# Antibody substitutions against a Hahella DUF2793 protein

The target is a DUF2793 domain-containing protein from Hahella, possibly a single domain of it.

Target sequence: MSARTDPNLGLNYGWSTGESGWAAGMDANLKRLGALVGLSVKGRHTSAPPATAQEGDRYLIPVNATGEWENKAGQVAVRIQNAWDYYTPQTGWLCFVEEEARLCAYTGTDWSAGVSL

Starting antibody Fv, numbered sequentially along each chain: VH: DVQLQESGPSLVKPSQTLSLTCSVTGDSITRYNWSWIRKFPGNRLEYMGYVYNKDNKYYNPSLKSRISITRDTSKNQYYLDLNSVTTEDTATYYCANAAGDYWGQGTLVTVSA VL: DIVLTQSPATLSVTPGNSVSLSCRASQSVYLQLHWYQQKSHESPRLLIKYARERVSGIPSRFRGRGRGTRFRLSINSVETEDFGMYFCQQILEEPLTFGGGTKLEIK

Co-folded model of the target and the binder:
């Protein structure tokens, strides 16, 4: 049976016994889970990928972003393996914005202003 | 595990080019953004710039067109070139990754006639 | 450029007492600020990242506080190994400027 994609989080599953190439799908799952479970971002006012970003740092890409983040407003950027992975949010995703101390939700079109914690 | 070592001249004459090498061991240079920082007499630190590759780099405008930061992945090294130096460029020069986790020991460069 | 002003320039303290070092930014840097320690004849060491996050291996007596334009580094019960220079650095926008430093010395 070929790998399938779960309809909610988009995780890969269902490899056949002895199927080669499954590691790439599993790595994608682990990276996605590591990026999105307990989503907390450094900020949403950083308009270009910061050179100082460390492994595991996450950001919400603001409007008017530049550089590699151009045209990715609203996405979650994750620094991993000296590169940026990007995740498009779905309605109801939650995100703690550390620089504001606010819990925000994706409304389907944008991230909410959030509630102070 | 990652170690950085600066090398180059300790004395440079005015109007010459200051050239320094940072040798990286313990990991591939391609895994990090690499910066140069200098410390002047009087303990003032200045961020000079960084390099990742030819399309992803930054130079402090205070250094204008005098500065170039490059890398050589085959030697696992990156470099600082600072043109047209004056005595005001006398400082301890550090190589570091841009995130600030790894630093070389620093090398004092004196600019003197 | 974002200017960081550190105060005091020198702080004398008896080991065992607590201190607080100040860093003020000329404009908001949100939480995008790092703290470094530099002892004599050593390279800078990253202590606190993103204003408040202690780097792994840094003793819990070091604590970062603040946001926006006003930041503090606290050291509770200063130990003799803590004496040296302390620098803040803003990482919001290039050039990634440093403060002028605070020298922590034995009283």
């Amino acid at each position: 049976m070929s790998a399938r994609t779960d309809p909610n989080l988009g995780l890969n599953y269902g490899w056949s016994t002895g199927e080669s190439g499954w590691a790439a799908g599993m790595d994608a799952n682990l990276k996605r889970l590591g990026a999105l479970v307990g989503l907390s971002v450094k900020g949403r006012h950083t308009s270009a990928p910061p050179a100082t970003a460390q492994e595991g740092d996450r950001y919400l890409i603001p409007v008017n972003a530049t550089g590699e983040w151009e045209n990715k407003a609203g996405q979650v950027a994750v620094r991993i393996q000296n590169a940026w992975d990007y995740y498009t949010p779905q309605t109801g995703w939650l995100c703690f914005v550390e620089e504001e101390a606010r819990l925000c939700a994706y409304t389907g079109t944008d991230w909410s202003a959030g509630v102070s914690l | 595990d990652v170690q950085l070592q600066e090398s180059g001249p300790s004395l440079v004459k005015p109007s010459q080019t200051l050239s320094l090498t940072c040798s990286v061991t313990g990991d591939s240079i391609t895994r990090y953004n690499w910066s140069w920082i200098r410390k002047f007499p009087g303990n003032r630190l200045e961020y000079m710039g960084y390099v990742y590759n030819k399309d992803n780099k930054y130079y402090n405008p205070s250094l204008k067109s005098r500065i170039s930061i490059t890398r050589d992945t085959s030697k696992n090294q990156y470099y600082l070139d600072l043109n047209s130096v004056t005595t005001e460029d006398t400082a301890t020069y550090y190589c570091a990754n841009a995130a600030g986790d790894y630093w070389g020991q620093g090398t004092l460069v004196t600019v003197s006639a | 450029d974002i200017v960081l002003t550190q105060s005091p320039a020198t702080l004398s303290v008896t080991p065992g007492n607590s201190v607080s070092l100040s860093c003020r930014a000329s404009q908001s840097v949100y939480l995008q600020l790092h703290w470094y320690q530099q002892k004599s004849h050593e390279s800078p060491r990253l202590l606190i990242k993103y204003a408040r996050e202690r780097v792994s291996g840094i003793p819990s007596r070091f604590r970062g506080r603040g946001r926006g334009t006003r930041f503090r580094l606290s050291i509770n019960s200063v130990e003799t190994e803590d004496f040296g220079m302390y620098f803040c650095q803003q990482i919001l926008e290039e050039p990634l400027t440093f403060g002028g430093g605070t020298k922590l010395e034995i009283k």

Every structure and binding outcome here is a prediction drawn from a modeled interface, not a measurement.

## Light-chain CDR1 and CDR2

What happens when L:p.Tyr50Phe removes a hydroxyl from CDR2 of the light chain (L:)?

Prediction: Computed binding goes up sharply. The starting antibody has no reliable placement on the target, whereas this mutant docks with L:Phe50 against target Lys42 (target residues carry no prefix). A plain aromatic ring plausibly suits the hydrocarbon stem of that lysine, though the contacts do not explain why the hydroxyl matters so much. This mutant becomes the working design.

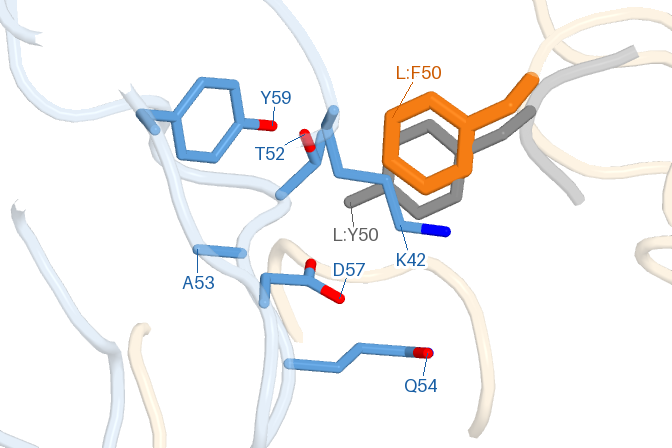
L:p.Tyr50Phe near Lys42, Asp57 and Tyr59, with the old side chain in gray, the new one in orange and target residues in blue. Throughout, dashed lines are the polar contacts of just the one model drawn; the text goes by what most predictions agree on, which may be fewer bonds.

How does an acid fare in CDR1, with L:p.Gln32Asp?

Prediction: The mutant comes out far behind. L:Gln32 hydrogen-bonds to Glu99 and to the backbone of Lys42; with aspartate, the model cannot settle on a binding mode. Aspartate is shorter, cannot donate a hydrogen bond and is probably repelled by Glu99. Glutamine stays.

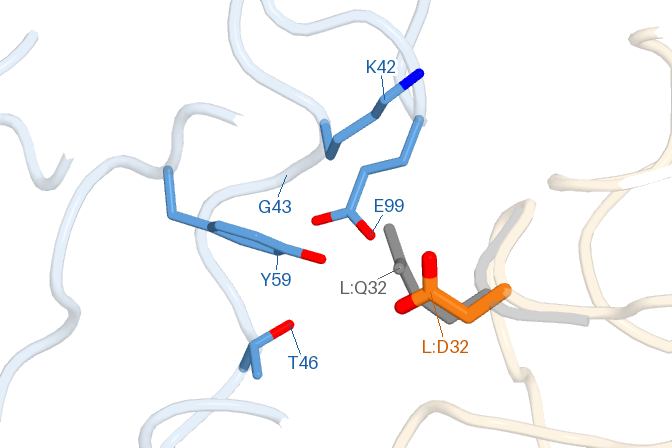
L:p.Gln32Asp beside Lys42, Thr46 and Glu99.

What about L:p.Tyr30Ile in CDR1 together with L:p.Glu53Asp in CDR2?

Prediction: The effect is strongly negative, and docking becomes uncertain. In the working design, L:Tyr30 lies against His45 and Glu99, while L:Glu53 forms a salt bridge with Lys42 despite the like charge of nearby Glu98. Losing the ring or shortening the acid's reach could each be responsible. Neither change is kept.

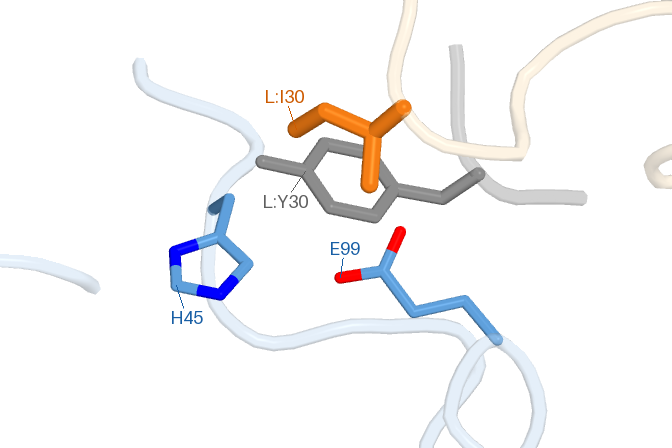
L:p.Tyr30Ile with His45 and Glu99.

Suppose L:p.Gln32Lys accompanies the reversion L:p.Phe50Tyr. Which way does the result go?

Prediction: Computed binding goes down, although the mutant still docks. L:Lys32 gives up glutamine's hydrogen bonds and only grazes Thr46 and Tyr59. L:Tyr50 still rests on Lys42 and adds packing and a hydrogen bond with Asp57, so tyrosine can fit here.

The heavy chain (H:) shifts too. H:Arg31 now meets Asn82, H:Asn33 meets Ala51, and the H:Ala99 backbone bonds to Gln54. Gone are the hydrogen bonds from the H:Thr30 backbone to Asn82 and from H:Asp101 to Gln54, along with the packing of H:Ala99 on Thr52. The new contacts apparently do not repay the losses, and the working design stands.

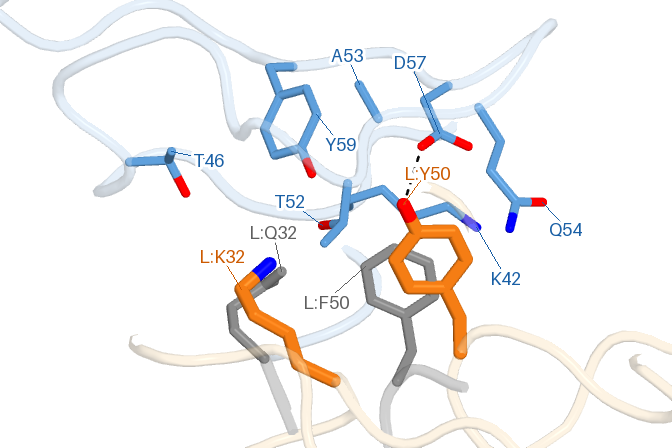
L:p.Phe50Tyr and L:p.Gln32Lys among Lys42, Thr46, Asp57 and Tyr59.

## Heavy-chain loops and their light-chain neighbors

Where does H:p.Tyr32Ile in heavy CDR1, paired with L:p.Leu96Val in light CDR3, leave the design?

Prediction: It falls far behind. Isoleucine skims Asn82 just as tyrosine does, while valine loses leucine's faint touch on Thr52. Elsewhere, H:Tyr47 gains contact with Ala51, L:Phe50 with Asp57, and L:Gln32 bonds to Tyr59, but the H:Thr30–Asn82, H:Ala99–Thr52 and H:Asp101–Gln54 contacts again disappear. The smaller side chains may let the antibody resettle less favorably. Both are dropped.

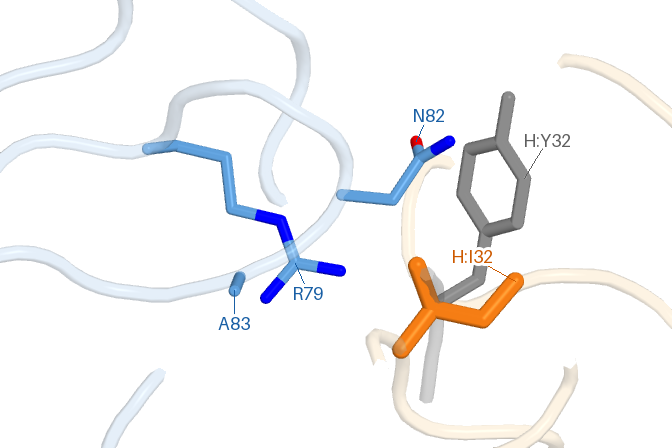
H:p.Tyr32Ile near Arg79, Asn82 and Ala83, with the earlier binder laid onto the new pose.

What follows from H:p.Asn33Pro in CDR1 and H:p.Tyr50Asn in CDR2?

Prediction: Computed binding drops steeply, leaving no dependable complex. Before the change, H:Asn33 brushes Ala51 and Arg79, and H:Tyr50 presses against Ala51. Proline may distort the backbone, and asparagine offers little surface for covering an alanine methyl group. The pair is discarded.

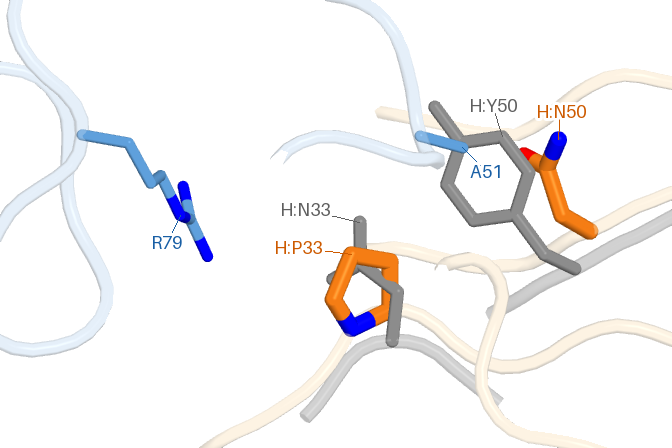
H:p.Asn33Pro and H:p.Tyr50Asn facing Ala51 and Arg79.

Back on the light chain, how does L:p.Gln32Glu perform with L:p.Phe50Tyr?

Prediction: The effect is heavily negative, with no settled placement. Glutamate matches glutamine's length but replaces the amide that bonds to Glu99 and the Lys42 backbone with a negative charge. With L:Tyr50 present, lysine at L:32 docks and glutamate does not, which suggests a preference set by the acidic target loop. The reversion on Lys42 is also costly by itself, however. L:Gln32 and L:Phe50 remain.

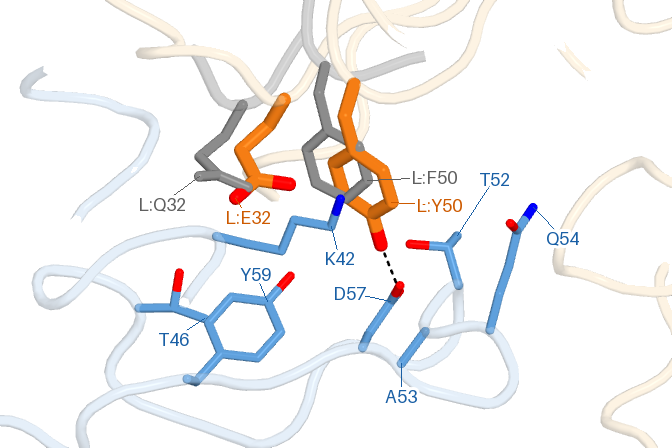
L:p.Phe50Tyr and L:p.Gln32Glu near Lys42, Thr46, Asp57 and Tyr59.

What if H:p.Ala98Trp in heavy CDR3 joins L:p.Gln32Ser and L:p.Phe50Tyr?

Prediction: This mutant trails by a wide margin and cannot be placed with confidence. H:Ala98 sits against Ala51, where tryptophan may be too bulky. Serine is probably too short for glutamine's bonds to Lys42 and Glu99, and the ring on Lys42 regains its hydroxyl. The blame cannot be apportioned, and none is retained.

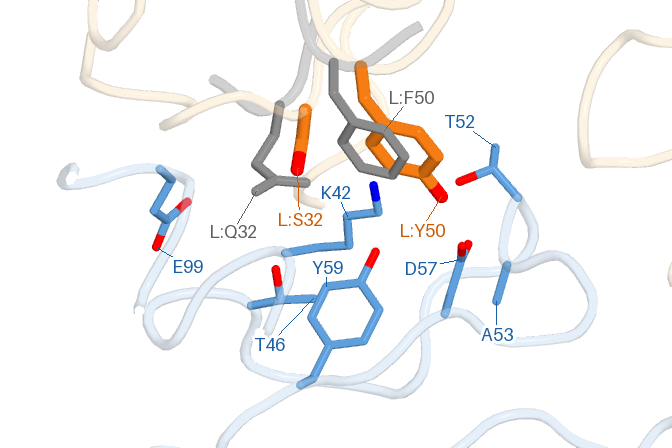
L:p.Phe50Tyr and L:p.Gln32Ser near Lys42, Asp57 and Glu99, with the mutant laid onto the earlier design's pose.

How does the antibody respond when both CDR2 loops change, through H:p.Tyr50Pro and L:p.Phe50Thr?

Prediction: Computed binding goes far down, and no clear orientation emerges. The substitutions remove the ring covering Ala51 and the ring lying on Lys42. Neither small replacement is likely to supply comparable surface, so the working design keeps its aromatics.

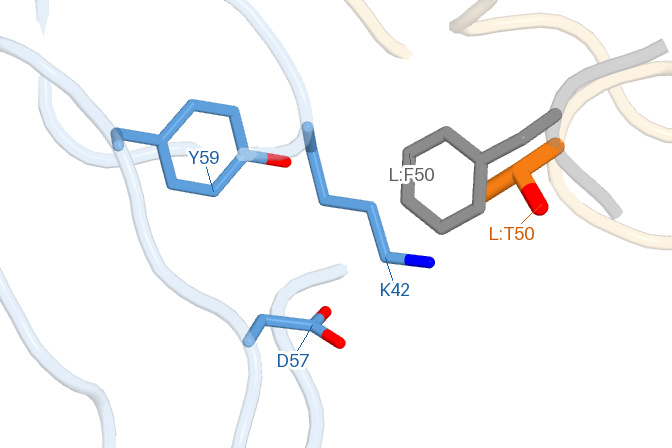
L:p.Phe50Thr by Lys42, Asp57 and Tyr59, with the mutant laid onto the earlier design's pose.

What comes of combining H:p.Tyr32Asn in CDR1, H:p.Asp101Glu in CDR3 and L:p.Tyr30Leu?

Prediction: The combination comes out far behind, without a trustworthy fit. H:Tyr32 has only a glancing contact with Asn82, but H:Asp101 hydrogen-bonds to Gln54, and a longer acid might misalign that bond. Leucine also replaces the flat ring against His45 and Glu99. All are set aside.

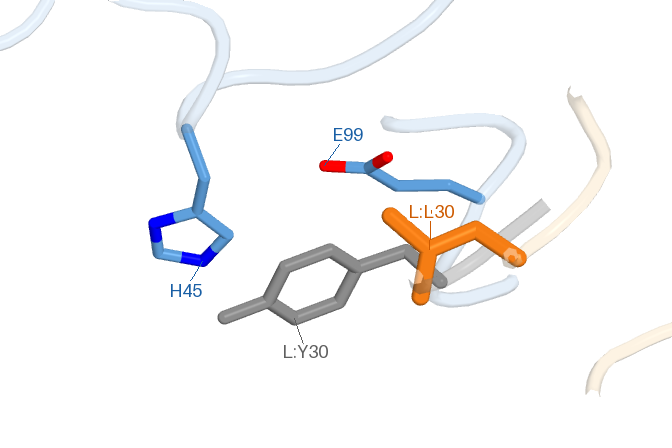
L:p.Tyr30Leu next to His45 and Glu99.

## Around the light-chain loops

What does L:p.Tyr30Gly do on its own?

Prediction: Its effect is strongly negative, and the modeled complex becomes unreliable. Glycine removes the side chain that meets His45 and Glu99 and may also loosen CDR1. This isolates L:Tyr30 as important, making it a plausible contributor to the isoleucine and leucine results. Tyrosine stays.

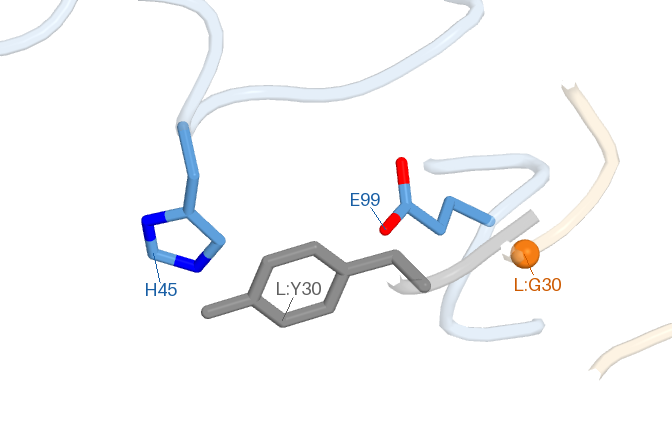
L:p.Tyr30Gly opposite His45 and Glu99.

And L:p.Tyr30His, made alongside L:p.Leu31Ile and L:p.Arg52Tyr?

Prediction: Computed binding falls a long way, with no convincing docking. Histidine offers His45 and Glu99 a smaller, more polar ring, and isoleucine reshapes the neighbor that leans on Glu99. L:Arg52 has no persistent target contact, though its charge may complement the acidic loop. Any of these could matter, and none is carried forward.

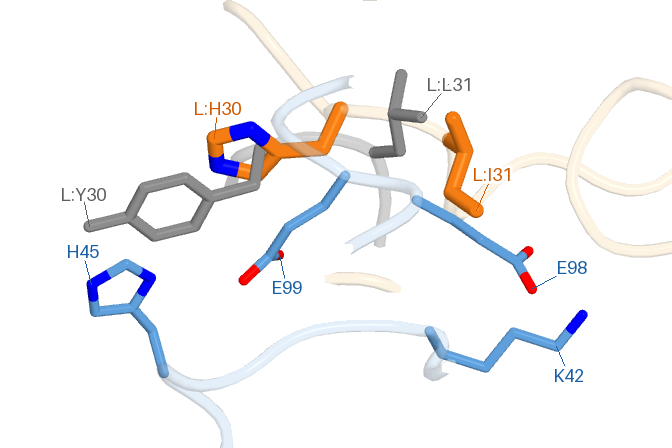
L:p.Leu31Ile and L:p.Tyr30His with Lys42, His45, Glu98 and Glu99.

Does trimming one carbon from light CDR3, with L:p.Ile91Val, make a difference?

Prediction: The mutant comes out behind. Both isoleucine and valine nestle against Thr52, so the contacts alone do not explain the decline. Valine probably fills the space less completely, and isoleucine is kept.

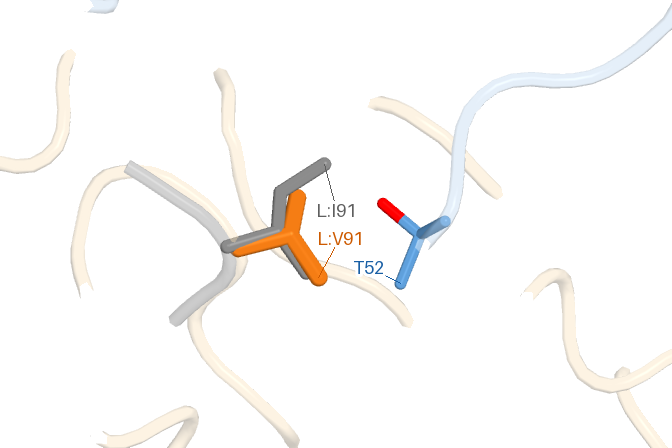
L:p.Ile91Val against Thr52.

How do L:p.Phe50Tyr and L:p.Arg52Ser in CDR2 fare with L:p.Glu94Ser in CDR3?

Prediction: They land far behind, and the antibody's position is left in doubt. In the working design, L:Arg52 makes no lasting contact and L:Glu94 only skims Ala51. The reversion at the Lys42 contact could account for the result alone, so little is learned about the serines. The working design is unchanged.

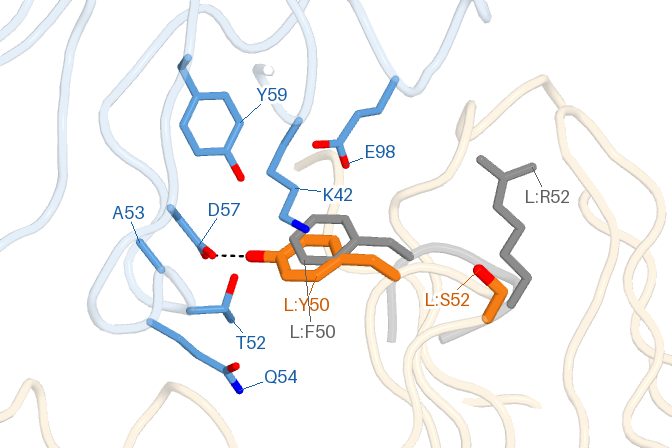
L:p.Phe50Tyr and L:p.Arg52Ser near Lys42, Asp57 and Glu98.

## CDR1, CDR2 and CDR3 across both chains

What happens when each CDR1 takes on a charge, through H:p.Thr30Asp and L:p.Leu31Arg?

Prediction: Computed binding goes up. L:Arg31 preserves leucine's packing against Glu99 and adds a hydrogen bond to the Glu98 backbone. H:Asp30 keeps the bond to Asn82 that threonine makes through its backbone. A long, positive side chain beside the acidic loop is the likelier explanation, but neither substitution is tested alone. Both enter the working design.

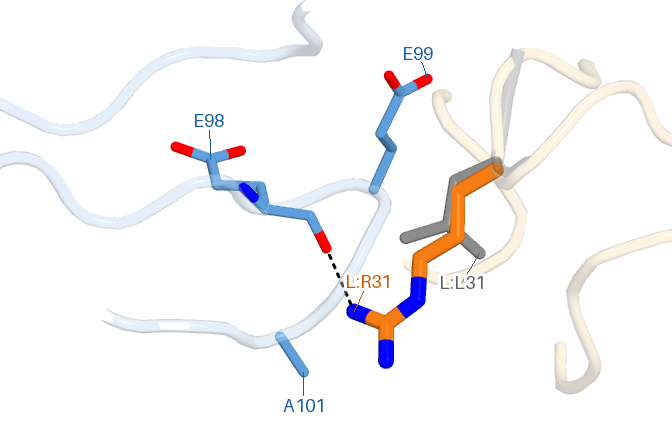
L:p.Leu31Arg beside Glu98, Glu99 and Ala101.

On that background, what is the effect of L:p.Phe50Ser with the CDR3 substitutions L:p.Ile91Leu and L:p.Leu96Arg?

Prediction: It is strongly negative, and no stable placement is found. Serine removes the ring from Lys42. Leucine changes the shape that fits against Thr52, and arginine puts a charge where L:Leu96 lightly touches that same threonine. Poorer packing at either site is plausible, and the set is dropped.

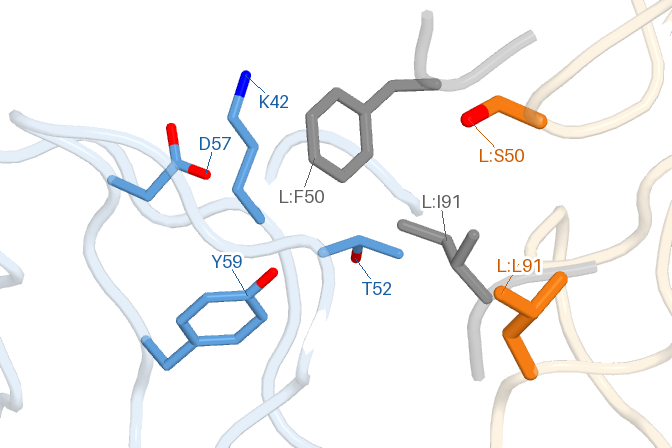
L:p.Phe50Ser and L:p.Ile91Leu with Lys42, Thr52, Asp57 and Tyr59.

What about L:p.Phe50Tyr and L:p.Glu53Arg in CDR2, plus L:p.Leu92Lys in CDR3?

Prediction: The mutant finishes far behind, with its docking unresolved. Arginine might suit nearby Glu98, but it replaces the salt-bridge partner of Lys42 with a like charge. The ring on Lys42 changes too, and lysine replaces a leucine that grazes His45 and Thr46. Disruption around Lys42 is a reasonable guess, and the working design holds.

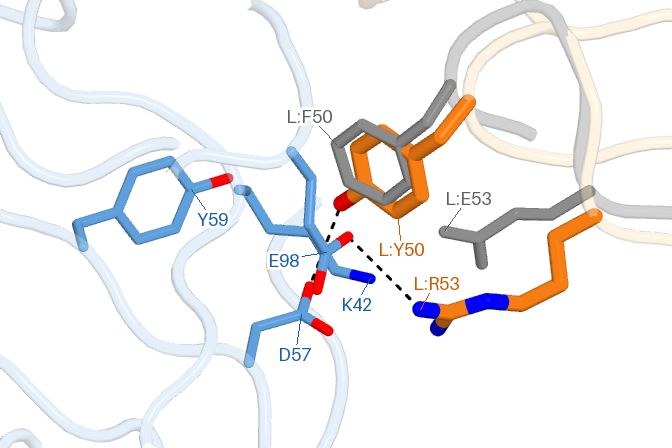
L:p.Phe50Tyr and L:p.Glu53Arg around Lys42, Asp57 and Glu98.

How does the design respond to H:p.Arg31Asp in CDR1, H:p.Asp55Gly in CDR2 and L:p.Leu96Tyr in CDR3?

Prediction: It comes out ahead. Where leucine only brushes Thr52, L:Tyr96 packs against both Ala51 and Thr52 and hydrogen-bonds to the Ala51 backbone, although H:Ala99 loses its contact with Thr52. H:31 still just skims Asn82, and H:55 has no consistent contact before or after. Tyrosine's reach and hydroxyl offer the clearest explanation, but the heavy-chain charge changes may contribute. All three are kept.

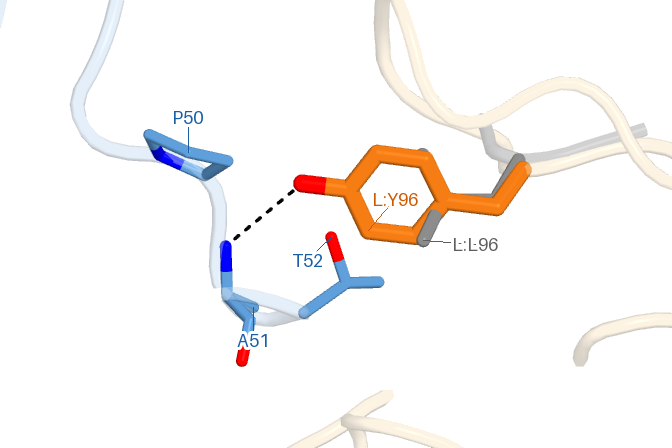
L:p.Leu96Tyr beside Pro50, Ala51 and Thr52.

## The whole interface

This last working design is the best overall, with a confidently modeled interface and predicted binding far ahead of the start. It carries H:p.Thr30Asp, H:p.Arg31Asp, H:p.Asp55Gly, L:p.Leu31Arg, L:p.Tyr50Phe and L:p.Leu96Tyr.

Final sequences: VH: DVQLQESGPSLVKPSQTLSLTCSVTGDSIDDYNWSWIRKFPGNRLEYMGYVYNKGNKYYNPSLKSRISITRDTSKNQYYLDLNSVTTEDTATYYCANAAGDYWGQGTLVTVSA VL: DIVLTQSPATLSVTPGNSVSLSCRASQSVYRQLHWYQQKSHESPRLLIKFARERVSGIPSRFRGRGRGTRFRLSINSVETEDFGMYFCQQILEEPYTFGGGTKLEIK

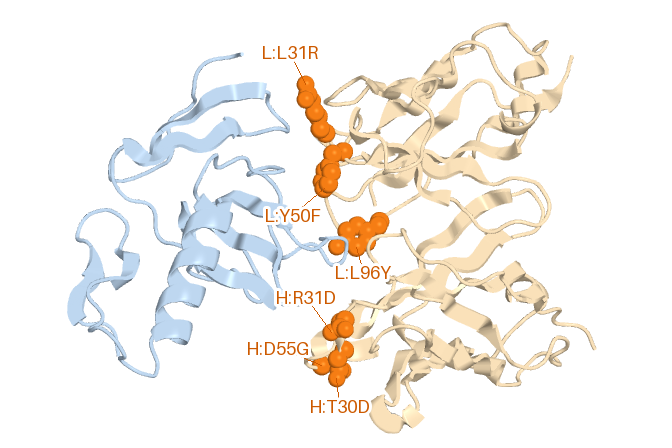
The final complex, with the target in pale blue, the binder in pale orange and side chains that differ from the start as orange spheres.

At Lys42, the predictions favor phenylalanine at L:50, with glutamate at L:53 for the salt bridge. Along His45 and the acidic Glu98–Glu100 loop, they favor a large ring at L:30 and long hydrogen-bond donors: L:Gln32, L:Arg31 and the untested framework residue L:Arg67, which reaches the Glu100 backbone.

Around Ala51 and Thr52, the models prefer close packing from L:Ile91, L:Tyr96, H:Tyr50 and the small H:Ala98, with L:Tyr96 and H:Asn33 bonding to the Ala51 backbone. Polar partners complete the site: H:Asp101 and L:Lys49 for Gln54, which also rests against H:Ala99, then H:Tyr52 for Arg79 and the H:Asp30 backbone for Asn82.

The clearest predicted penalties, each isolated by a single substitution, attach to aspartate at L:32, glycine at L:30, valine at L:91 and tyrosine in place of L:Phe50. Combined substitutions argue more tentatively against prolines at H:33 and H:50, bulk at H:98 and positive charge facing Lys42. Overall, the predictions favor keeping the aromatic contacts, filling the space beside Ala51 and Thr52, and offering donors to the acidic loop.